# Nanobody variants against the phosphocarrier protein HPr

Target, HPr from Bacillota: MEKNSVVKQKVVVANKTGLHARPASMFVEMAKKYDADIKVVKDSQEINAKSIIGLMSLGIDQNTEITILAKGADASQAVDALVGLIEDKFGEKN

Starting nanobody, numbered sequentially along the chain: EVQLLESGGGEVQPGGSLRLSCAASGFTISDSIMSWYRQAPGKQREWVSVIYTNGRTYYAESVKGRFTISRDNAKNTLYLQMSSLRAEDTAVYYCAKVDPDSPDPAKYWGQGTLVTVKP

Here is the predicted structure of the unmutated complex.
């Protein structure tokens, strides 16, 4: 049993806005609630999920697939919450 | 006009339980991501729990297993069931509507309800 495993999950950003503006800040704020080291990967580019500047630099538009990587004691909980937020489309309607 | 009104705070003994309520008006609570925050004396406001529009819930580590966020859509009311309360849970508790169109969640905060856990 590995105590320091990396939790990894792919997810499609389906909300109309993508990970820009308020959705980006919501994502970063949720990531900051966890102690784990969290990364977002798009097209081989990896950034710190707790950096709003880094996240916005990836240009994640609607229907973009990203990978969320997390390492740390609460890594599974962090990934679950972030994937859940994406799947909930950041509370956007339609 | 969005309004949030917290209630249910009070004094409790350590190990006790309380249920906080947040009556919402001006919007349908199930259409929004809703959160609880708290602010202890001399500390910054901290996140406690969130419920997504699809009903999924998440908690700060300090309250996980002791607090439960829920909502009653018929009453348009958000709840925080608190159990196994500790002195460090003493704070003013606020509900918040998370708005994807606004960078400032404080625009949609209630007035707060005080929870005091006696030492």
């Amino acid at each position: 049993m590995e105590k320091n495993s990396v939790v990894k999950q792919k997810v499609v950003v389906a909300n109309k806005t993508g990970l820009h503006a308020r959705p980006a800040s919501m994502f970063v704020e949720m990531a900051k609630k966890y102690d784990a080291d969290i990364k977002v990967v798009k097209d081989s580019q990896e950034i710190n999920a707790k950096s709003i500047i880094g996240l916005m630099s990836l240009g994640i538009d609607q229907n973009t697939e990203i990978t969320i990587l997390a390492k740390g004691a609460d890594a599974s909980q962090a990934v679950d919450a972030l994937v859940g937020l994406i799947e909930d489309k950041f509370g956007e309607k339609n | 006009e969005v309004q949030l009104l917290e209630s249910g705070g009070g004094e409790v003994q350590p190990g006790g339980s309380l249920r906080l309520s947040c009556a919402a008006s001006g919007f349908t609570i199930s259409d929004s991501i809703m959160s609880w925050y708290r602010q202890a004396p001399g500390k910054q406001r901290e996140w406690v729990s969130v419920i997504y529009t699809n009903g999924r819930t998440y908690y700060a580590e300090s309250v996980k297993g002791r607090f439960t966020i829920s909502r009653d859509n018929a009453k348009n009311t958000l709840y925080l069931q608190m159990s196994s309360l500790r002195a460090e849970d003493t704070a003013v508790y606020y509900c918040a509507k998370v708005d994807p169109d606004s960078p400032d969640p404080a625009k949609y905060w209630g007035q707060g309800t005080l929870v005091t856990v006696k030492p």

All structures and mutation effects described here were computed predictions rather than measurements.

## CDR3 near target R22

The first variant, P103E, replaced a CDR3 proline of the binder that only grazed target R22. It ranked better than the starting design and became the current lead. The glutamate also made only marginal contact with R22, so the contacts did not explain the gain. A more flexible loop, or a negative charge near the arginine, may have contributed.

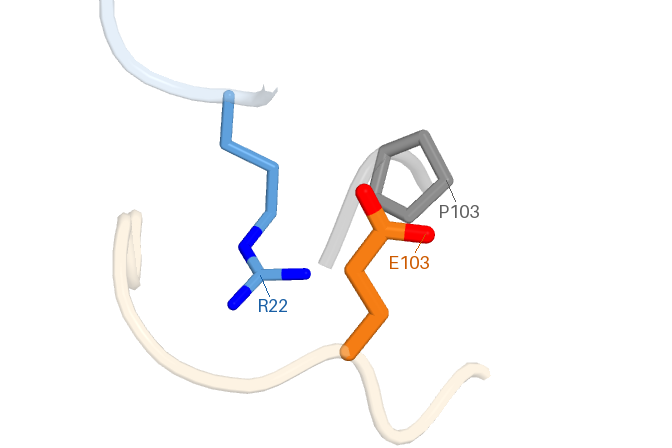
P103E beside target R22, with the old binder laid onto the new pose, the old side chain in gray, the new one in orange and the target in blue. Dashes in these pictures mark polar contacts in a single prediction; the text goes by what most predictions agree on, which may be fewer bonds.

## CDR2 on the target helices, with nearby loop positions

Y52F/V98D changed two binder loops. Y52 in CDR2 lay against target M30, G84, L85 and D88 and hydrogen-bonded to the backbone of A81, while V98 in CDR3 rested on target M26. The pair ranked far worse than the current lead and had no reliable binding pose. Removing the tyrosine hydroxyl and placing a charge against methionine were both plausible causes.

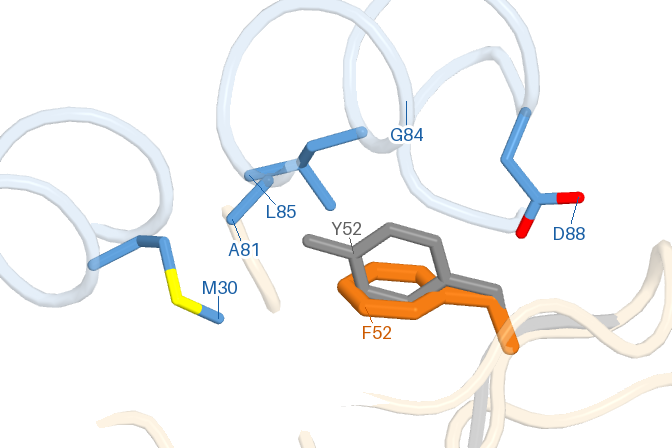
Y52F laid onto the lead's pose, among target M30, A81, G84, L85 and D88.

In N54Y/Y58F, both mutations fell in CDR2. N54 sat against target D88 and hydrogen-bonded to it through both backbone and side chain. Y58 covered target D80 and A81, with a hydrogen bond to the D80 backbone. Predicted affinity decreased sharply, and the nanobody could not be placed with confidence. Each mutation removed a hydrogen-bonding group, and this variant alone could not separate their effects.

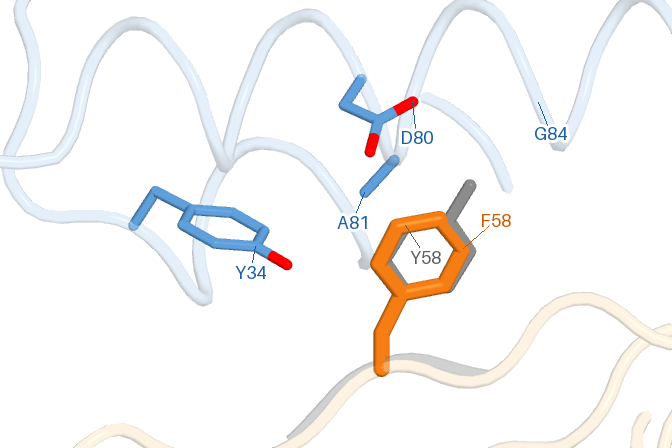
Y58F overlaid on the lead's pose, near target Y34, D80, A81 and G84.

Y58L exchanged that same tyrosine over target D80 and A81 for an aliphatic residue. The mutation was expected to hurt badly. No dependable pose emerged, but a branched leucine probably could not cover this stretch of helix as a flat aromatic ring did.

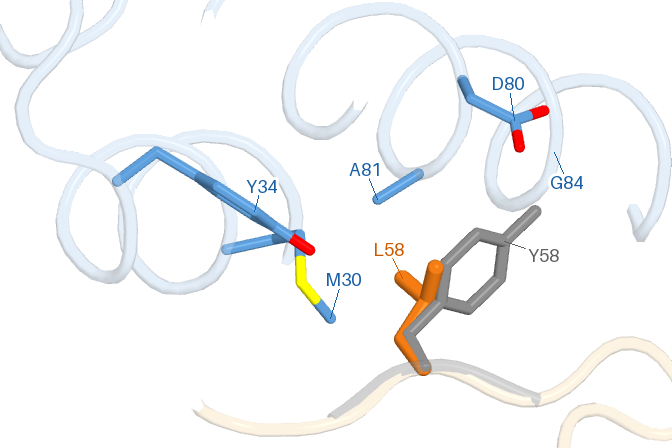
Y58L on the lead's pose, with target M30, Y34, D80, A81 and G84.

R56K/D101F altered a CDR2 arginine that formed a salt bridge with target E87 and a CDR3 aspartate that brushed target R22. This variant ranked far worse, and its placement was uncertain. Lysine kept the charge but may have lacked arginine's reach and hydrogen-bonding geometry. Alternatively, a phenyl ring may have been a poor substitute for an acid near R22.

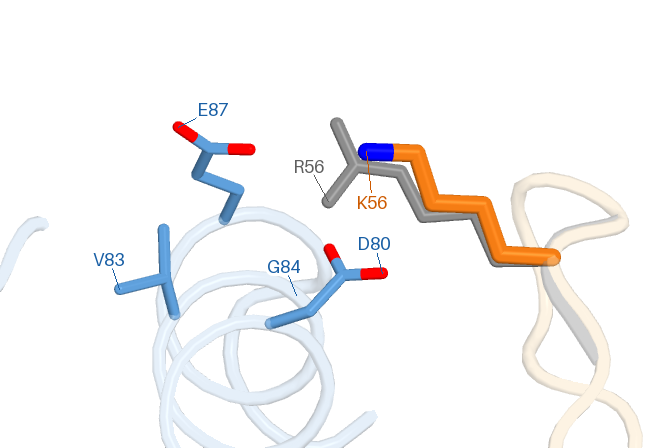
R56K superimposed on the lead's pose, beside target D80, V83, G84 and E87.

N54Y was then tried alone, replacing the asparagine that hydrogen-bonded to target D88. Predicted affinity fell steeply, leaving no trustworthy pose. A bulky tyrosine likely could not reproduce the close polar fit around the aspartate. This mutation was therefore enough to account for the earlier N54Y/Y58F result.

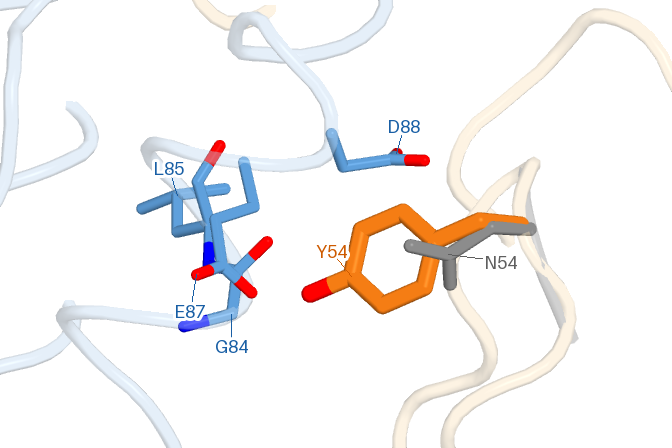
N54Y laid onto the lead's pose, near target G84, L85, E87 and D88.

Y58F/E103D removed the hydroxyl from the binder tyrosine on target D80 and A81 and shortened the glutamate at the edge of target R22. It ranked better, and the current lead now carried F58 and D103. F58 still lay against D80 and A81 without the hydrogen bond, while D103 had no consistent target contact. Neither mutation could be credited alone, and the contacts gave no clear reason for the gain. Set beside Y58L, however, the result suggested that position 58 needed its ring more than its hydroxyl.

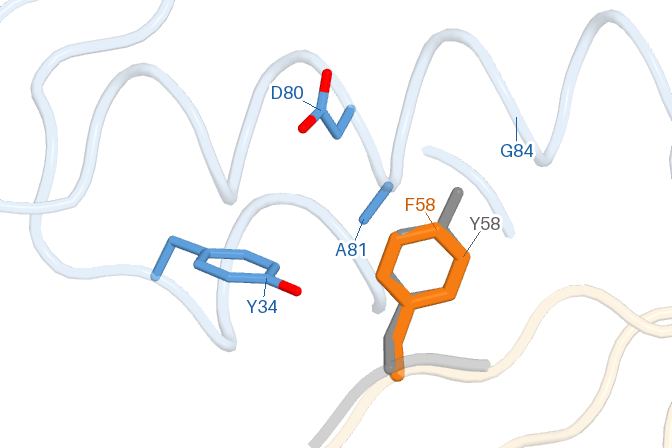
Y58F with target Y34, D80, A81 and G84.

## The CDRs around target D80 to K93

I33W/P100V changed two binder residues facing a target loop. I33 in CDR1 touched target F90 and G91, and P100 in CDR3 touched both of these as well as E92. Together the mutations were expected to hurt substantially, and the modelled complex was unreliable. Tryptophan may have crowded the site, or losing the rigid proline may have loosened CDR3.

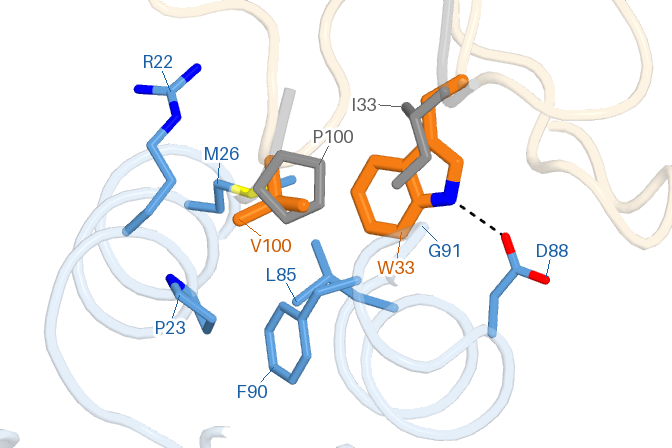
I33W and P100V with target R22, P23, M26, L85, D88, F90 and G91.

N54E/F58R introduced charges at the asparagine bonded to target D88 and the phenylalanine covering target D80 and A81. The variant ranked far worse than the current lead, with no well-defined pose. Glutamate could have been repelled by D88, and arginine gave up the aromatic ring, so either might have been responsible.

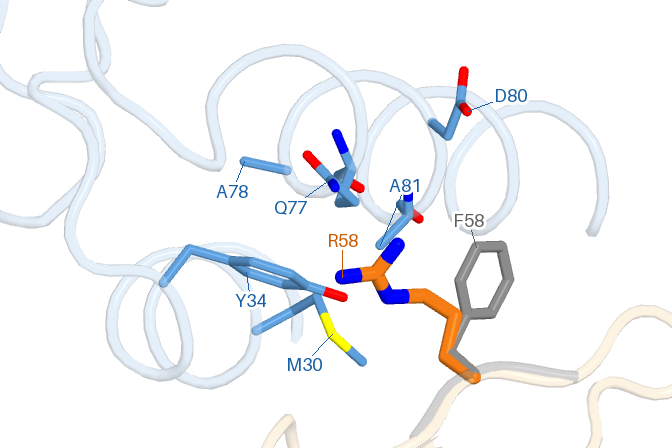
F58R overlaid on the lead's pose, near target M30, Y34, Q77, A78, D80 and A81.

N54Y was repeated in the lead carrying F58 and D103, where N54 still held target D88 through backbone and side chain. Once more, predicted affinity decreased greatly and the pose was uncertain. The apparent need for a compact polar residue here had survived the changes elsewhere.

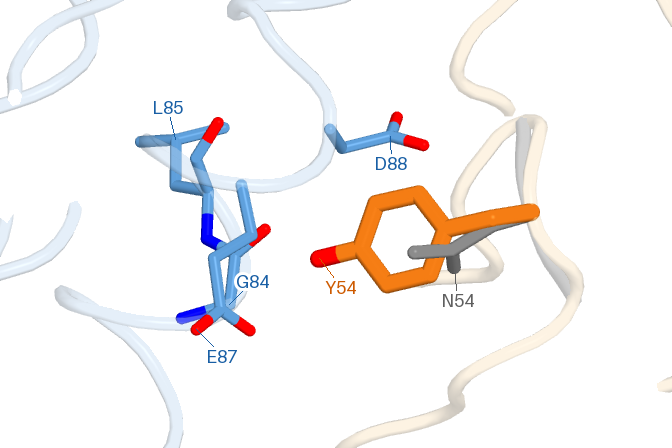
N54Y on the updated lead's pose, beside target G84, L85, E87 and D88.

Y52F, this time alone, trimmed the tyrosine that nestled among target M30, G84, L85 and D88 and bonded to the A81 backbone. It ranked far worse and yielded no convincing pose. Because only the hydroxyl had been removed, that hydrogen bond was probably an important anchor. The binder's tyrosines at 52 and 58 had both bonded to the target backbone, yet only position 52 appeared to depend on it.

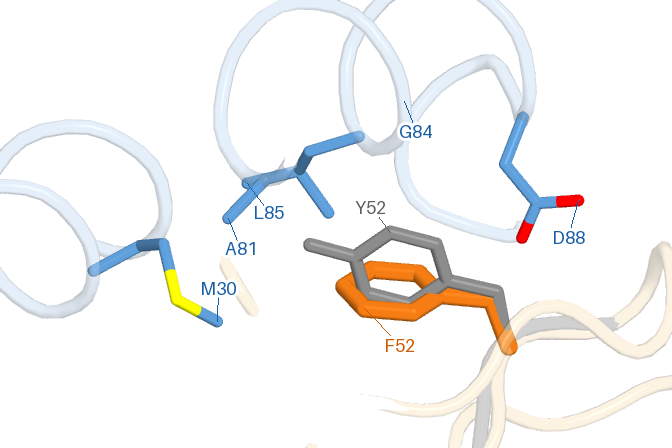
Y52F superimposed on the lead's pose, with target M30, A81, G84, L85 and D88.

## CDR1 and CDR3 on either side of the target loop

D31S/I33A shrank two CDR1 side chains. D31 lay against target K93 and formed a salt bridge with it, and I33 contacted target F90 and G91. A large drop in predicted affinity followed, and the binding geometry was unresolved. The variant presumably gave up both a charge pair and hydrophobic contact, in unknown proportions.

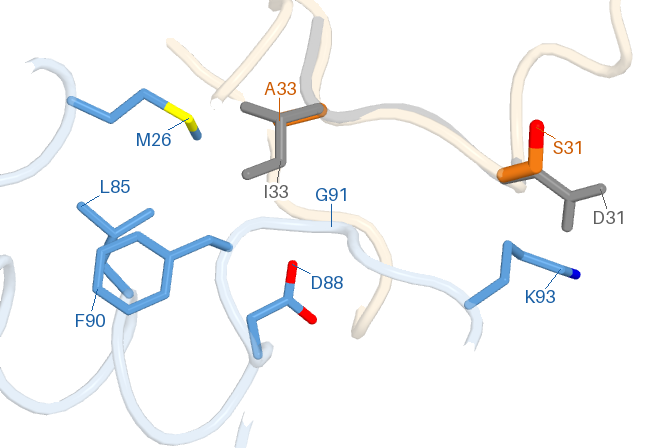
D31S and I33A laid onto the lead's pose, near target M26, L85, D88, F90, G91 and K93.

D99E added one methylene to a CDR3 aspartate that only skimmed target R22. The mutation was expected to hurt severely. E99 still skimmed R22, but binder V98 lost its contact with target M26, and binder P100 lost those with target F90 and G91. The longer side chain seemed to disturb the loop's shape, drawing its neighbours away from the target.

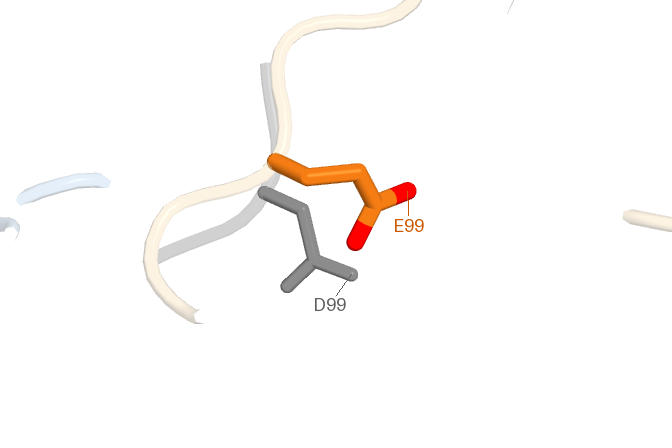
D99E in the binder, with no target residue close enough to be drawn.

I33V removed a single methyl group from the isoleucine resting on target F90 and G91. It ranked far worse, and no reliable pose was found. Along with the paired variants containing tryptophan and alanine, this suggested a narrow size preference, although only valine was tested alone.

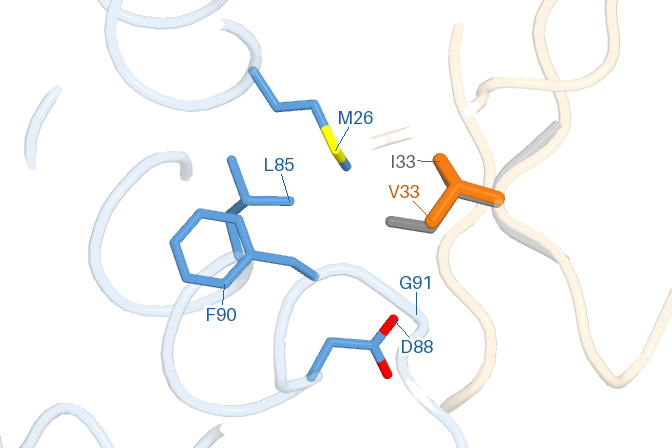
I33V on the lead's pose, with target M26, L85, D88, F90 and G91.

## CDR2 and CDR3 across the target's helical face

N54E/F58Y put an acid in place of the asparagine bonded to target D88 and restored the hydroxyl to the ring over target D80 and A81. Predicted affinity decreased markedly, and the nanobody's position was left in doubt. Since earlier leads had accommodated Y58, the likelier cause was E54, which would have set one carboxylate against another.

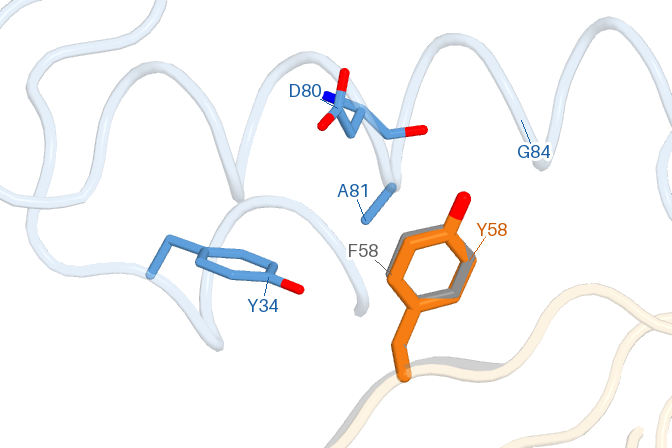
F58Y overlaid on the lead's pose, beside target Y34, D80, A81 and G84.

V50I/D99N enlarged a CDR2 valine that scarcely reached target M30 and neutralized the CDR3 aspartate at the fringe of target R22. The variant ranked better and became the current lead. I50 now sat against M30, while N99 lightly touched target R22 and M26. Binder D101, S102 and D104 gained backbone hydrogen bonds to R22, and D101 no longer lay close to the like-charged target E92. Isoleucine plausibly filled a gap, and asparagine may have let CDR3 settle by removing a charge without adding length, but neither mutation was tested separately.

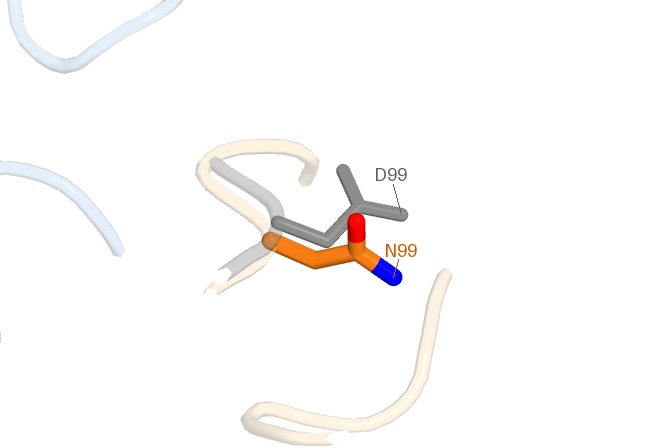
D99N in the binder, with no target residue near enough to be shown.

## The whole interface

The best design overall carried V50I/Y58F/D99N/P103D. It ranked far better than the starting nanobody, and its interface was predicted with confidence.

Final sequence: EVQLLESGGGEVQPGGSLRLSCAASGFTISDSIMSWYRQAPGKQREWVSIIYTNGRTFYAESVKGRFTISRDNAKNTLYLQMSSLRAEDTAVYYCAKVNPDSDDPAKYWGQGTLVTVKP

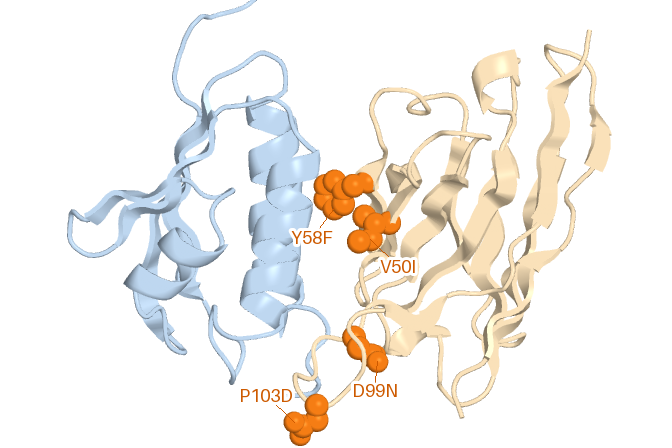
The final complex, with HPr in pale blue, the nanobody in pale orange and the side chains that differ from the start as orange spheres.

The predictions favored a binder anchored through CDR2. That meant a tyrosine at 52 with its hydroxyl on the target A81 backbone, and small polar T53 and N54 around target D88. An aromatic ring at 58 covered target D80 and A81, and R56 paired with target E87. In CDR1, isoleucine at 33 suited target F90 and G91, with acidic D31 facing target K93. The evidence for D31 and R56 came only from paired mutations, and T53 was never varied.

The best-ranked design also placed hydrophobic I50 and V98 on target M30 and M26, P100 on target G91 and E92, and the CDR3 backbone against target R22, with a short, neutral residue at 99. Binder W47 on target K33 and binder K107 paired with target E29 completed the interface, both untested.

The predictions most clearly disfavored removing the hydroxyl at binder position 52, placing a bulky ring at 54, exchanging the ring at 58 for leucine, shortening 33 or lengthening 99. An acid at 54, next to target D88, also looked best avoided.